# Mutating an antibody Fv against a rhodanese-like domain

The surface this antibody covered consisted of a helix, the loop after it, and neighbouring strand and loop segments of a rhodanese-like domain-containing protein from an Alphaproteobacteria bacterium. Every structure and binding outcome here came from computation, and none was measured experimentally.

Target: MTHISTLNTAESLPYAGDVRADDAWQFMKHHVCALIDVRTPKEWSSVGVVDTSDAQSTNILLSLLFDNGVSNPDFATQLAHHVPDKDMPLFFLCKIGGRSARAAALATEMGYHHAYNIAHGFEGIEDSAGLRGTINGWKAEGLPWNMVR

Starting Fv: VH: EVQLQESGPSLVKPSQTLSLTCSVTGDSITSDFWSWIRKFPGNKLEYMGYILFNGDTAYHPSLKSRISITRDTSKNQYYLQLNSVTTEDTATYYCARAILDYWGQGTSVTVSS VL: DIVLTQSPATLSVTPGDSVSLSCRASQSVQLSLHWYQQKSHESPRLLIKYVSILHSGIPSRFSGSGSGTDFTLSINSVETEDFGMYFCQQNQFPPSTFGGGTKLEIK

Computed backbone of the complex, before any changes:
Amino acid sequence: MTHISTLNTAESLPYAGDVRADDAWQFMKHHVCALIDVRTPKEWSSVGVVDTSDAQSTNILLSLLFDNGVSNPDFATQLAHHVPDKDMPLFFLCKIGGRSARAAALATEMGYHHAYNIAHGFEGIEDSAGLRGTINGWKAEGLPWNMVR
Amino acid sequence: EVQLQESGPSLVKPSQTLSLTCSVTGDSITSDFWSWIRKFPGNKLEYMGYILFNGDTAYHPSLKSRISITRDTSKNQYYLQLNSVTTEDTATYYCARAILDYWGQGTSVTVSS
Amino acid sequence: DIVLTQSPATLSVTPGDSVSLSCRASQSVQLSLHWYQQKSHESPRLLIKYVSILHSGIPSRFSGSGSGTDFTLSINSVETEDFGMYFCQQNQFPPSTFGGGTKLEIK
């Protein structure tokens, strides 16, 4: 099993760990894995999505919660469909890291051994001007992404 | 080493229910995801459905009204039930771990009057 | 449903030849494309997962390539044990689907 650096020990979390976005990206470029973007369809279309064209990772768009805050009842079965291999490294991504931590915990309960949360998510926290993508997260770290058309 | 073995009838009459058993050794069925696949005459494969670690199931949409996949964790077995069969259901039926790395030997089922 | 079209339907070769088998998806399946072999009277065997990752125990003469919609299984120097059916399978979009297969036979 190829190792990835985590920000926390697994003993303190109900999943394998929080990882920095750039560490996840370096792993994704060199190893077969899956990225699970658990944001809503509105977020995908209005904010953009990760560009995995130069990676060995799938990019799975699978909402944990719908726009109205209701849980996706098909999340577990759809995750299992996309990734039936419980040893596959999984990187969960959301806006700032909250929903994706919950998704990583759920995946761990399902039996996935390597469910990671991407710390700070796609957009990260707001700066002093109220803008995102400038302090932390996937966009702020200059990692590849595109607008969905 | 994981091993799977199908068992059940080789001949079923139209309109009856096909019932098959998959016996699993070398792994607990609650620690993985498990599937049923069938192969029709003419080499066409169909992924019928699967059962998760917690007992939840997902089925091929064309079969959803007549298929049931269940399990008995104390026997380490899972089951296929296909209702209202027709001659179109004649196939070799396989059980497999959901990542399709371990397959049973297959059981040939003919639906005929 | 995602349609996987395999070509050719039959490929006749002499042992020692190198061959390529094609699988084309009706829409992008990214890297969620896998290859299986089935010999006469046997169960399918996983050869390659996620386009190019050789499954444990599979000989290195097998390799896979492609992405998106066009995928290739290559066999370098076919051996007599390689004759049989080859199937591709996708699991990017439910339901999971298989291609119609390519028969590899002795010339």
């Amino acid at each position: 099993m190829t190792h990835i650096s985590t920000l926390n020990t697994a003993e303190s979390l109900p999943y394998a760990g929080d990882v920095r976005a750039d560490d996840a990206w370096q792993f994704m470029k060199h190893h077969v894995c899956a990225l699970i973007d658990v944001r809503t369809p509105k977020e995908w279309s209005s904010v953009g999505v990760v560009d995995t064209s130069d990676a060995q990772s799938t990019n799975i768009l699978l909402s944990l919660l719908f726009d109205n805050g209701v849980s996706n009842p098909d999340f577990a079965t759809q995750l299992a469909h996309h990734v039936p291999d419980k040893d596959m490294p999984l990187f969960f991504l959301c806006k700032i890291g909250g929903r994706s931590a919950r998704a990583a915990a759920l995946a761990t309960e399902m039996g996935y051994h390597h469910a990671y949360n991407i710390a700070h998510g796609f957009e990260g926290i707001e700066d002093s001007a109220g803008l995102r993508g400038t302090i932390n997260g996937w966009k702020a770290e200059g990692l590849p992404w595109n607008m969905v058309r | 080493e994981v091993q799977l073995q199908e068992s059940g009838p080789s001949l079923v009459k139209p309109s009856q229910t096909l019932s098959l058993t998959c016996s699993v050794t070398g792994d607990s069925i609650t620690s993985d995801f498990w599937s049923w696949i069938r192969k029709f005459p003419g080499n066409k494969l169909e992924y019928m459905g699967y059962i998760l670690f917690n007992g939840d199931t997902a089925y091929h949409p064309s079969l959803k009204s007549r298929i049931s996949i269940t399990r008995d964790t104390s026997k380490n077995q899972y089951y296929l039930q296909l209702n209202s069969v027709t001659t179109e259901d004649t196939a070799t039926y396989y059980c497999a771990r959901a990542i399709l790395d371990y397959w049973g030997q297959g059981t040939s089922v003919t639906v005929s009057s | 449903d995602i349609v996987l079209t395999q070509s050719p339907a039959t490929l006749s070769v002499t042992p020692g030849d190198s061959v390529s088998l094609s699988c084309r998806a009706s829409q992008s399946v990214q890297l969620s494309l896998h290859w299986y072999q089935q010999k006469s009277h046997e169960s399918p065997r996983l050869l390659i997962k996620y386009v190019s990752i050789l499954h444990s125990g599979i000989p290195s003469r097998f390799s896979g390539s492609g992405s998106g919609t066009d995928f290739t299984l290559s066999i370098n120097s076919v051996e007599t044990e390689d004759f049989g059916m080859y199937f591709c399978q996708q699991n990017q979009f439910p339901p999971s689907t298989f291609g119609g297969g390519t028969k590899l036979e002795i010339k």

Residues are numbered sequentially along each chain, not by an antibody scheme. Those labelled heavy-chain or light-chain belong to the antibody, and all others to the target.

At the start, the heavy chain lay against the helix at Ala76, Thr77 and Ala80 and the loop from Pro84 to Lys86. The light chain met His81 and His82, the stretch from Gln56 to Asn59, and Val32 and Met88. Each candidate was compared with the parent sequence, the best design up to that point.

## Heavy-chain Leu52Met and light-chain Phe93Leu

Swapping in methionine in place of heavy-chain Leu52 and leucine in place of light-chain Phe93 left a far weaker predicted binder. The original leucine had rested on Ala76, Thr77 and Ala80, while the phenylalanine only grazed His81. The candidate could not be placed reliably on the target, so neither mutation could be singled out. Both were discarded.

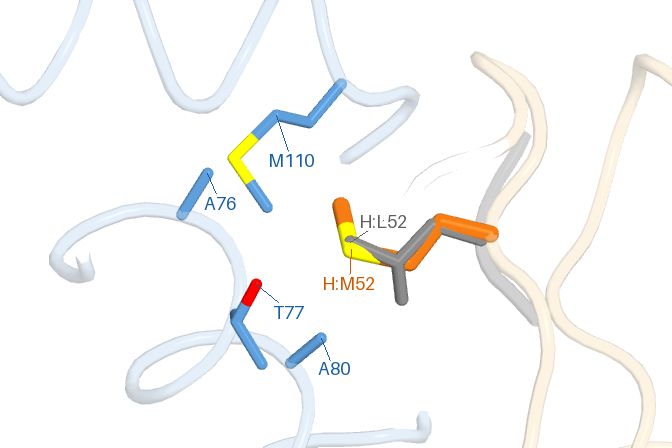
Methionine in place of heavy-chain Leu52 near Ala76, Thr77 and Ala80, with the old side chain gray, the new one orange and the target blue. These views use one predicted model apiece and draw its polar contacts as dashes; the text follows the consensus of the predictions, so the two can differ.

## Light-chain Gln30Glu and Gln92Trp

With glutamate in place of light-chain Gln30 and tryptophan in place of light-chain Gln92, predicted affinity fell. The glutamate lost the glutamine's hydrogen bond to the Asn59 backbone. The tryptophan lay against Thr58, Ile60 and His82, but its position's backbone hydrogen bond to His82 disappeared, as did packing elsewhere on Ala80, Gln56 and Val32. The added bulk apparently did not repay these losses, and the parent sequence stayed.

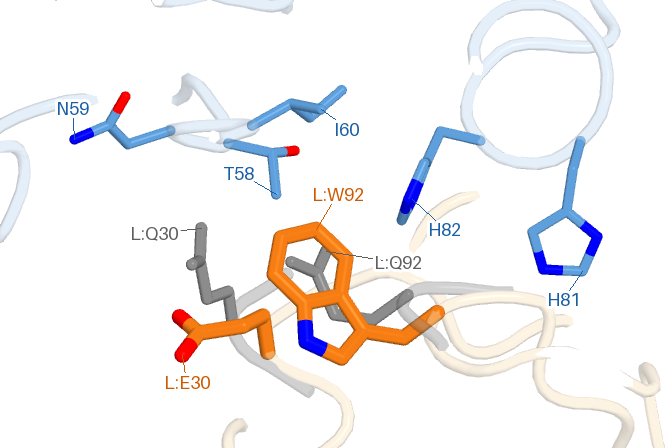
Light-chain Gln30Glu and Gln92Trp beside Thr58, Asn59, Ile60 and His82.

## Light-chain Gln30Asn

Asparagine in place of light-chain Gln30 likely made a poorer binder than the parent sequence, by prediction. It kept the amide but, one carbon shorter, only brushed Asn59. Together with the glutamate candidate, this suggested that bonding to that backbone needed both reach and a hydrogen-bond donor. Glutamine was retained.

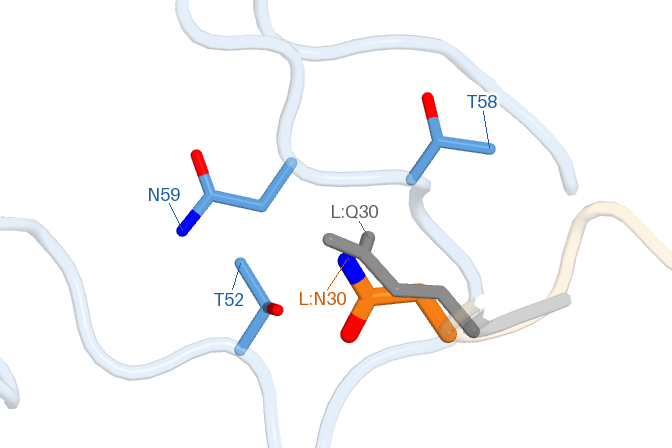
Light-chain Gln30Asn with Thr52, Thr58 and Asn59.

## Heavy-chain Ile99Val and light-chain Pro94Arg

The computed consequence of valine in place of heavy-chain Ile99 and arginine in place of light-chain Pro94 was stronger binding. Valine covered Pro84 and Asp85 as isoleucine had. Arginine kept the proline's contact with His81, hydrogen-bonded to Thr77, and bonded to His81 through its backbone, which in proline lacks a donor. Light-chain Phe93 also gained a backbone bond to His81, and heavy-chain Tyr50 settled against Thr77. The new polar contacts offered a plausible explanation, though neither mutation was tested alone. Both entered the parent sequence.

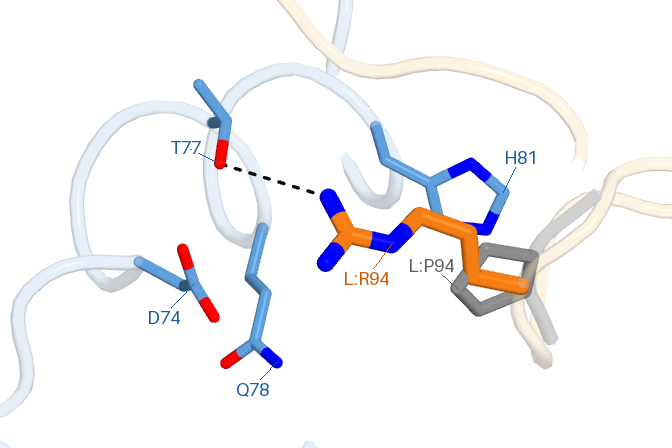
Light-chain Pro94Arg with Asp74, Thr77, Gln78 and His81.

## Heavy-chain Val99Lys and light-chain Phe93Tyr

Once lysine in place of heavy-chain Val99 and tyrosine in place of light-chain Phe93 were introduced, the modelled interaction strengthened. Lysine preserved the packing on Pro84 and Asp85 and added a salt bridge to Asp85, a natural use of its long carbon chain and charged tip. Tyrosine kept the backbone bond to His81. The salt bridge was the visible gain, but the credit belonged to the pair, and both were carried forward.

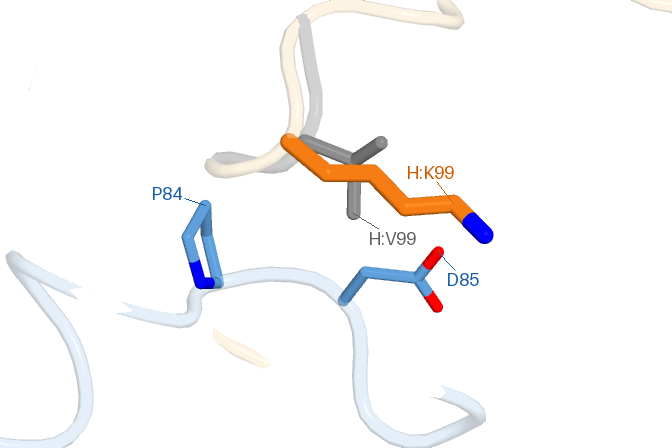
Heavy-chain Val99Lys beside Pro84 and Asp85.

## Heavy-chain Tyr50Lys

Lysine in place of heavy-chain Tyr50 was predicted to impair binding severely. The tyrosine had lain against Thr77 and His81 and hydrogen-bonded to the Thr77 backbone. Without it, no dependable binding mode emerged. A flexible, charged chain presumably could not replace a flat ring with a fixed hydroxyl, and tyrosine stayed.

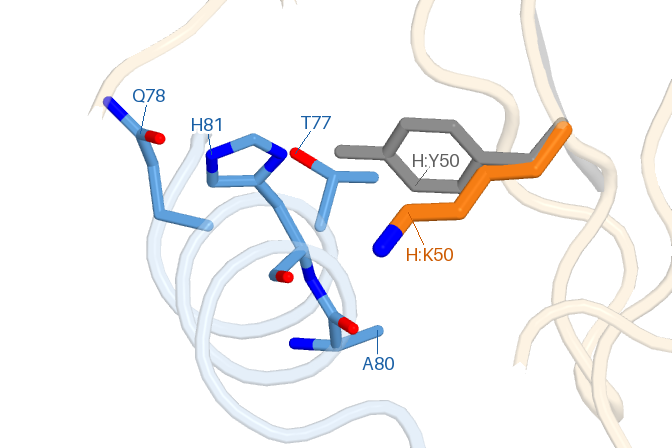
Heavy-chain Tyr50Lys, overlaid on the parent's pose, with Thr77, Ala80 and His81.

## Light-chain Asn91Thr

Swapping in threonine in place of light-chain Asn91 gave a much weaker binder in the model. Asparagine had bonded through its side chain to the backbone of His81 and His82, and through its own backbone to His81. Threonine scarcely reached either histidine, probably because its short, branched side chain could not mimic the amide. Despite new packing on Ser57 and Thr58 elsewhere, the mutation was dropped.

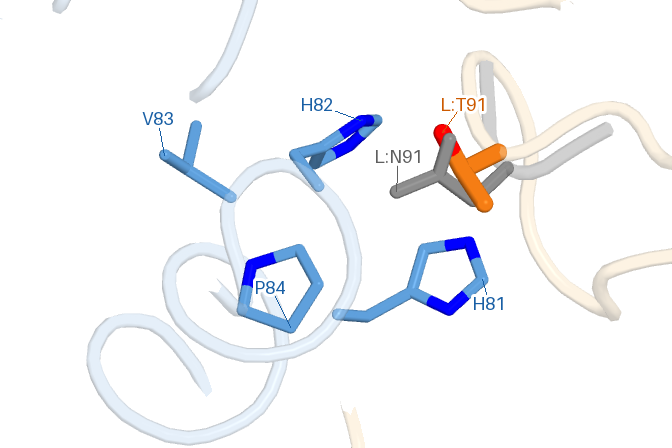
Light-chain Asn91Thr with His81, His82, Val83 and Pro84.

## Heavy-chain Phe53Ser

With serine in place of heavy-chain Phe53, computed affinity rose. The phenylalanine had leaned on Met110, which serine hardly touched, so the contacts did not explain the gain. Serine joined the parent sequence.

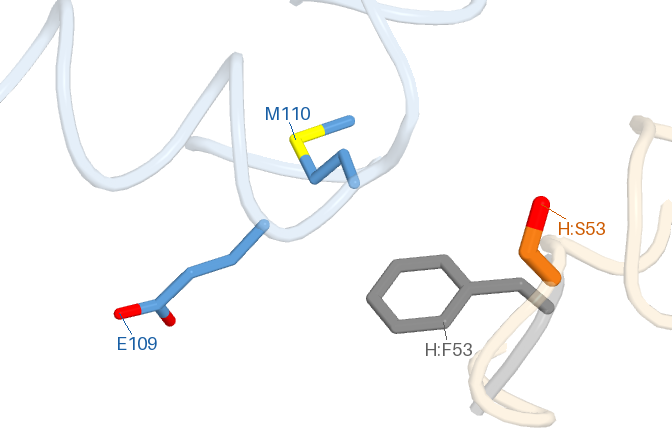
Heavy-chain Phe53Ser near Glu109 and Met110.

## Heavy-chain Leu52Met and light-chain Arg94Tyr

Methionine in place of heavy-chain Leu52, with tyrosine in place of light-chain Arg94, made a far poorer predicted binder than the parent sequence. Methionine held Thr77 and Ala80 but lost Ala76. The arginine had by now been resting on Gln78 and His81, and tyrosine kept only the latter. Heavy-chain Tyr50 gained a bond to the His81 backbone but stopped packing on Thr77. Thinner coverage of the helix may have been the cost, and neither mutation was kept.

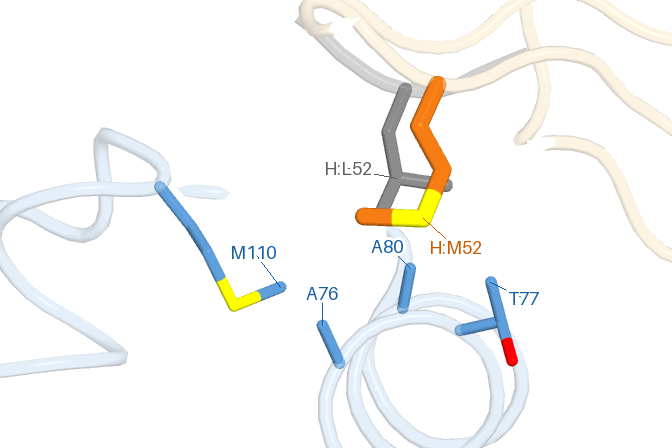
Heavy-chain Leu52Met with Ala76, Thr77, Ala80 and Met110.

## Light-chain Asn91Ser and Arg94Pro

The expected consequence of serine in place of light-chain Asn91 and proline in place of light-chain Arg94 was greatly weakened binding. Serine, like threonine, lost the hydrogen bonds to His81 and His82. Proline gave up Gln78, and light-chain Tyr93 lost its backbone bond to His81. Again a small hydroxyl seemed no substitute for the amide, although proline may have contributed. The parent sequence stood.

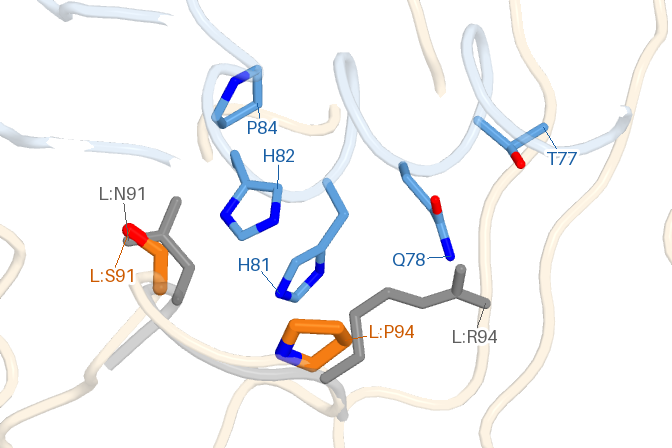
Light-chain Asn91Ser and Arg94Pro with Gln78, His81 and His82.

## Light-chain Leu31Ser

Once serine in place of light-chain Leu31 was introduced, the predicted interaction weakened. Leucine had packed against Gln56, whereas serine merely skimmed Gln56, Ser57 and Thr58. It was probably too small to fill the space, and leucine remained.

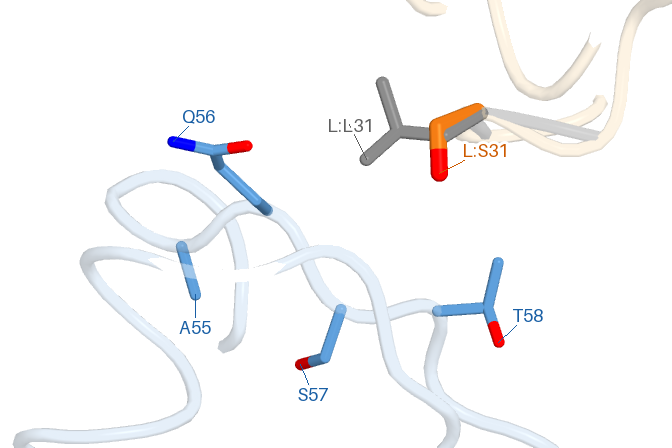
Light-chain Leu31Ser beside Gln56, Ser57 and Thr58.

## Heavy-chain Leu52Ser and Ser53Trp

Serine in place of heavy-chain Leu52 and tryptophan in place of heavy-chain Ser53 were predicted to impair binding greatly. No trustworthy pose was found. The pair removed the hydrophobic cover from Ala76, Thr77 and Ala80 and restored bulk near Met110. Either change could have been responsible, and both were set aside.

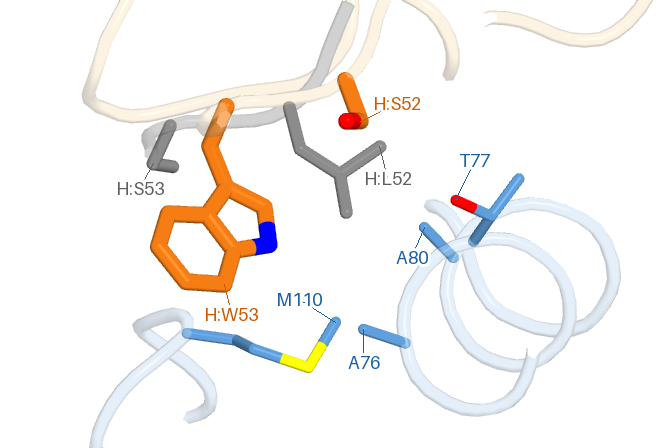
Heavy-chain Leu52Ser and Ser53Trp with Ala76, Thr77, Ala80 and Met110.

## Heavy-chain Asp32Arg and light-chain Arg94Tyr

Swapping in arginine in place of heavy-chain Asp32 and tyrosine in place of light-chain Arg94 left a much weaker computed binder, whose placement was uncertain. The aspartate had lain against Lys86, which might repel an arginine. However, the tyrosine also removed the side chain covering Gln78 and His81, so the cause remained open. Neither was adopted.

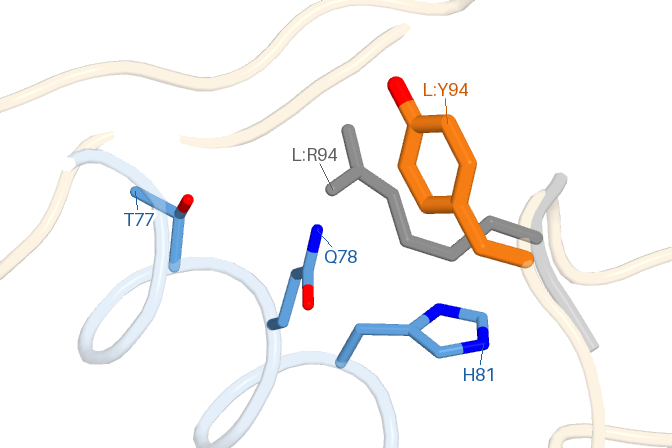
Light-chain Arg94Tyr, overlaid on the parent's pose, with Thr77, Gln78 and His81.

## Heavy-chain Phe33Val and light-chain Leu31Gln

With valine in place of heavy-chain Phe33 and glutamine in place of light-chain Leu31, predicted affinity fell sharply, and no convincing complex formed. The phenylalanine had spanned Ala80, Pro84, Lys86 and Tyr112, probably too broad a patch for valine. The leucine on Gln56 was lost at the same time, so the effects could not be separated. The parent sequence was unchanged.

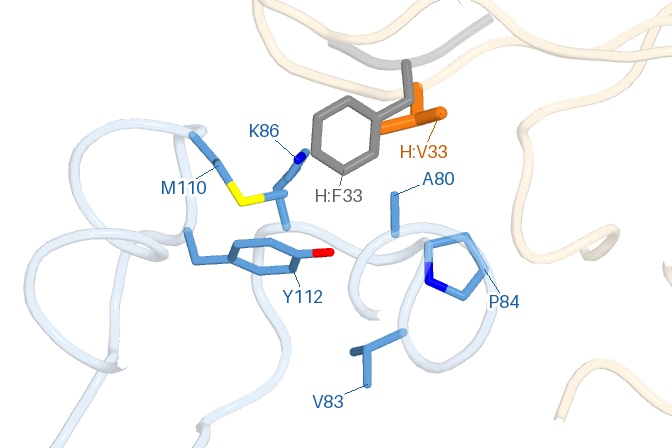
Heavy-chain Phe33Val with Ala80, Pro84, Lys86 and Tyr112.

## The resulting Fv

The best design carried heavy-chain Ser53 and Lys99 and light-chain Tyr93 and Arg94. It was predicted to bind far better than the starting Fv, through a confidently modelled interface.

Final Fv: VH: EVQLQESGPSLVKPSQTLSLTCSVTGDSITSDFWSWIRKFPGNKLEYMGYILSNGDTAYHPSLKSRISITRDTSKNQYYLQLNSVTTEDTATYYCARAKLDYWGQGTSVTVSS VL: DIVLTQSPATLSVTPGDSVSLSCRASQSVQLSLHWYQQKSHESPRLLIKYVSILHSGIPSRFSGSGSGTDFTLSINSVETEDFGMYFCQQNQYRPSTFGGGTKLEIK

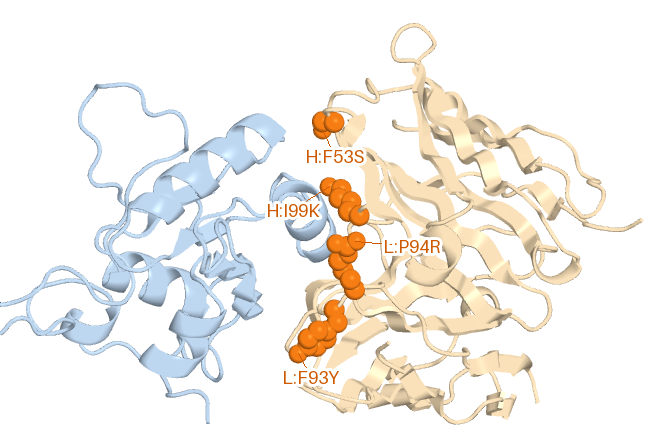
The final complex, with the target pale blue, the antibody pale orange and side chains that differ from the start as orange spheres.

## What this target wanted

The predictions favored hydrogen bonds around His81 and His82, supplied by light-chain Asn91 and the backbone of light-chain Gln92 and Tyr93, with heavy-chain Tyr50 against the helix. At the light-chain edge, they favored the long amide of Gln30 and the hydrophobic bulk of Leu31. Heavy-chain position 53 did better with serine than with phenylalanine.

On evidence from paired mutations only, they also favored heavy-chain Lys99 facing Asp85, light-chain Arg94 along the helix, and keeping heavy-chain Asp32, Phe33 and Leu52.

The clearest things to avoid were small hydroxyl residues at light-chain 91 or 31, a shorter amide at light-chain 30, and lysine at heavy-chain 50.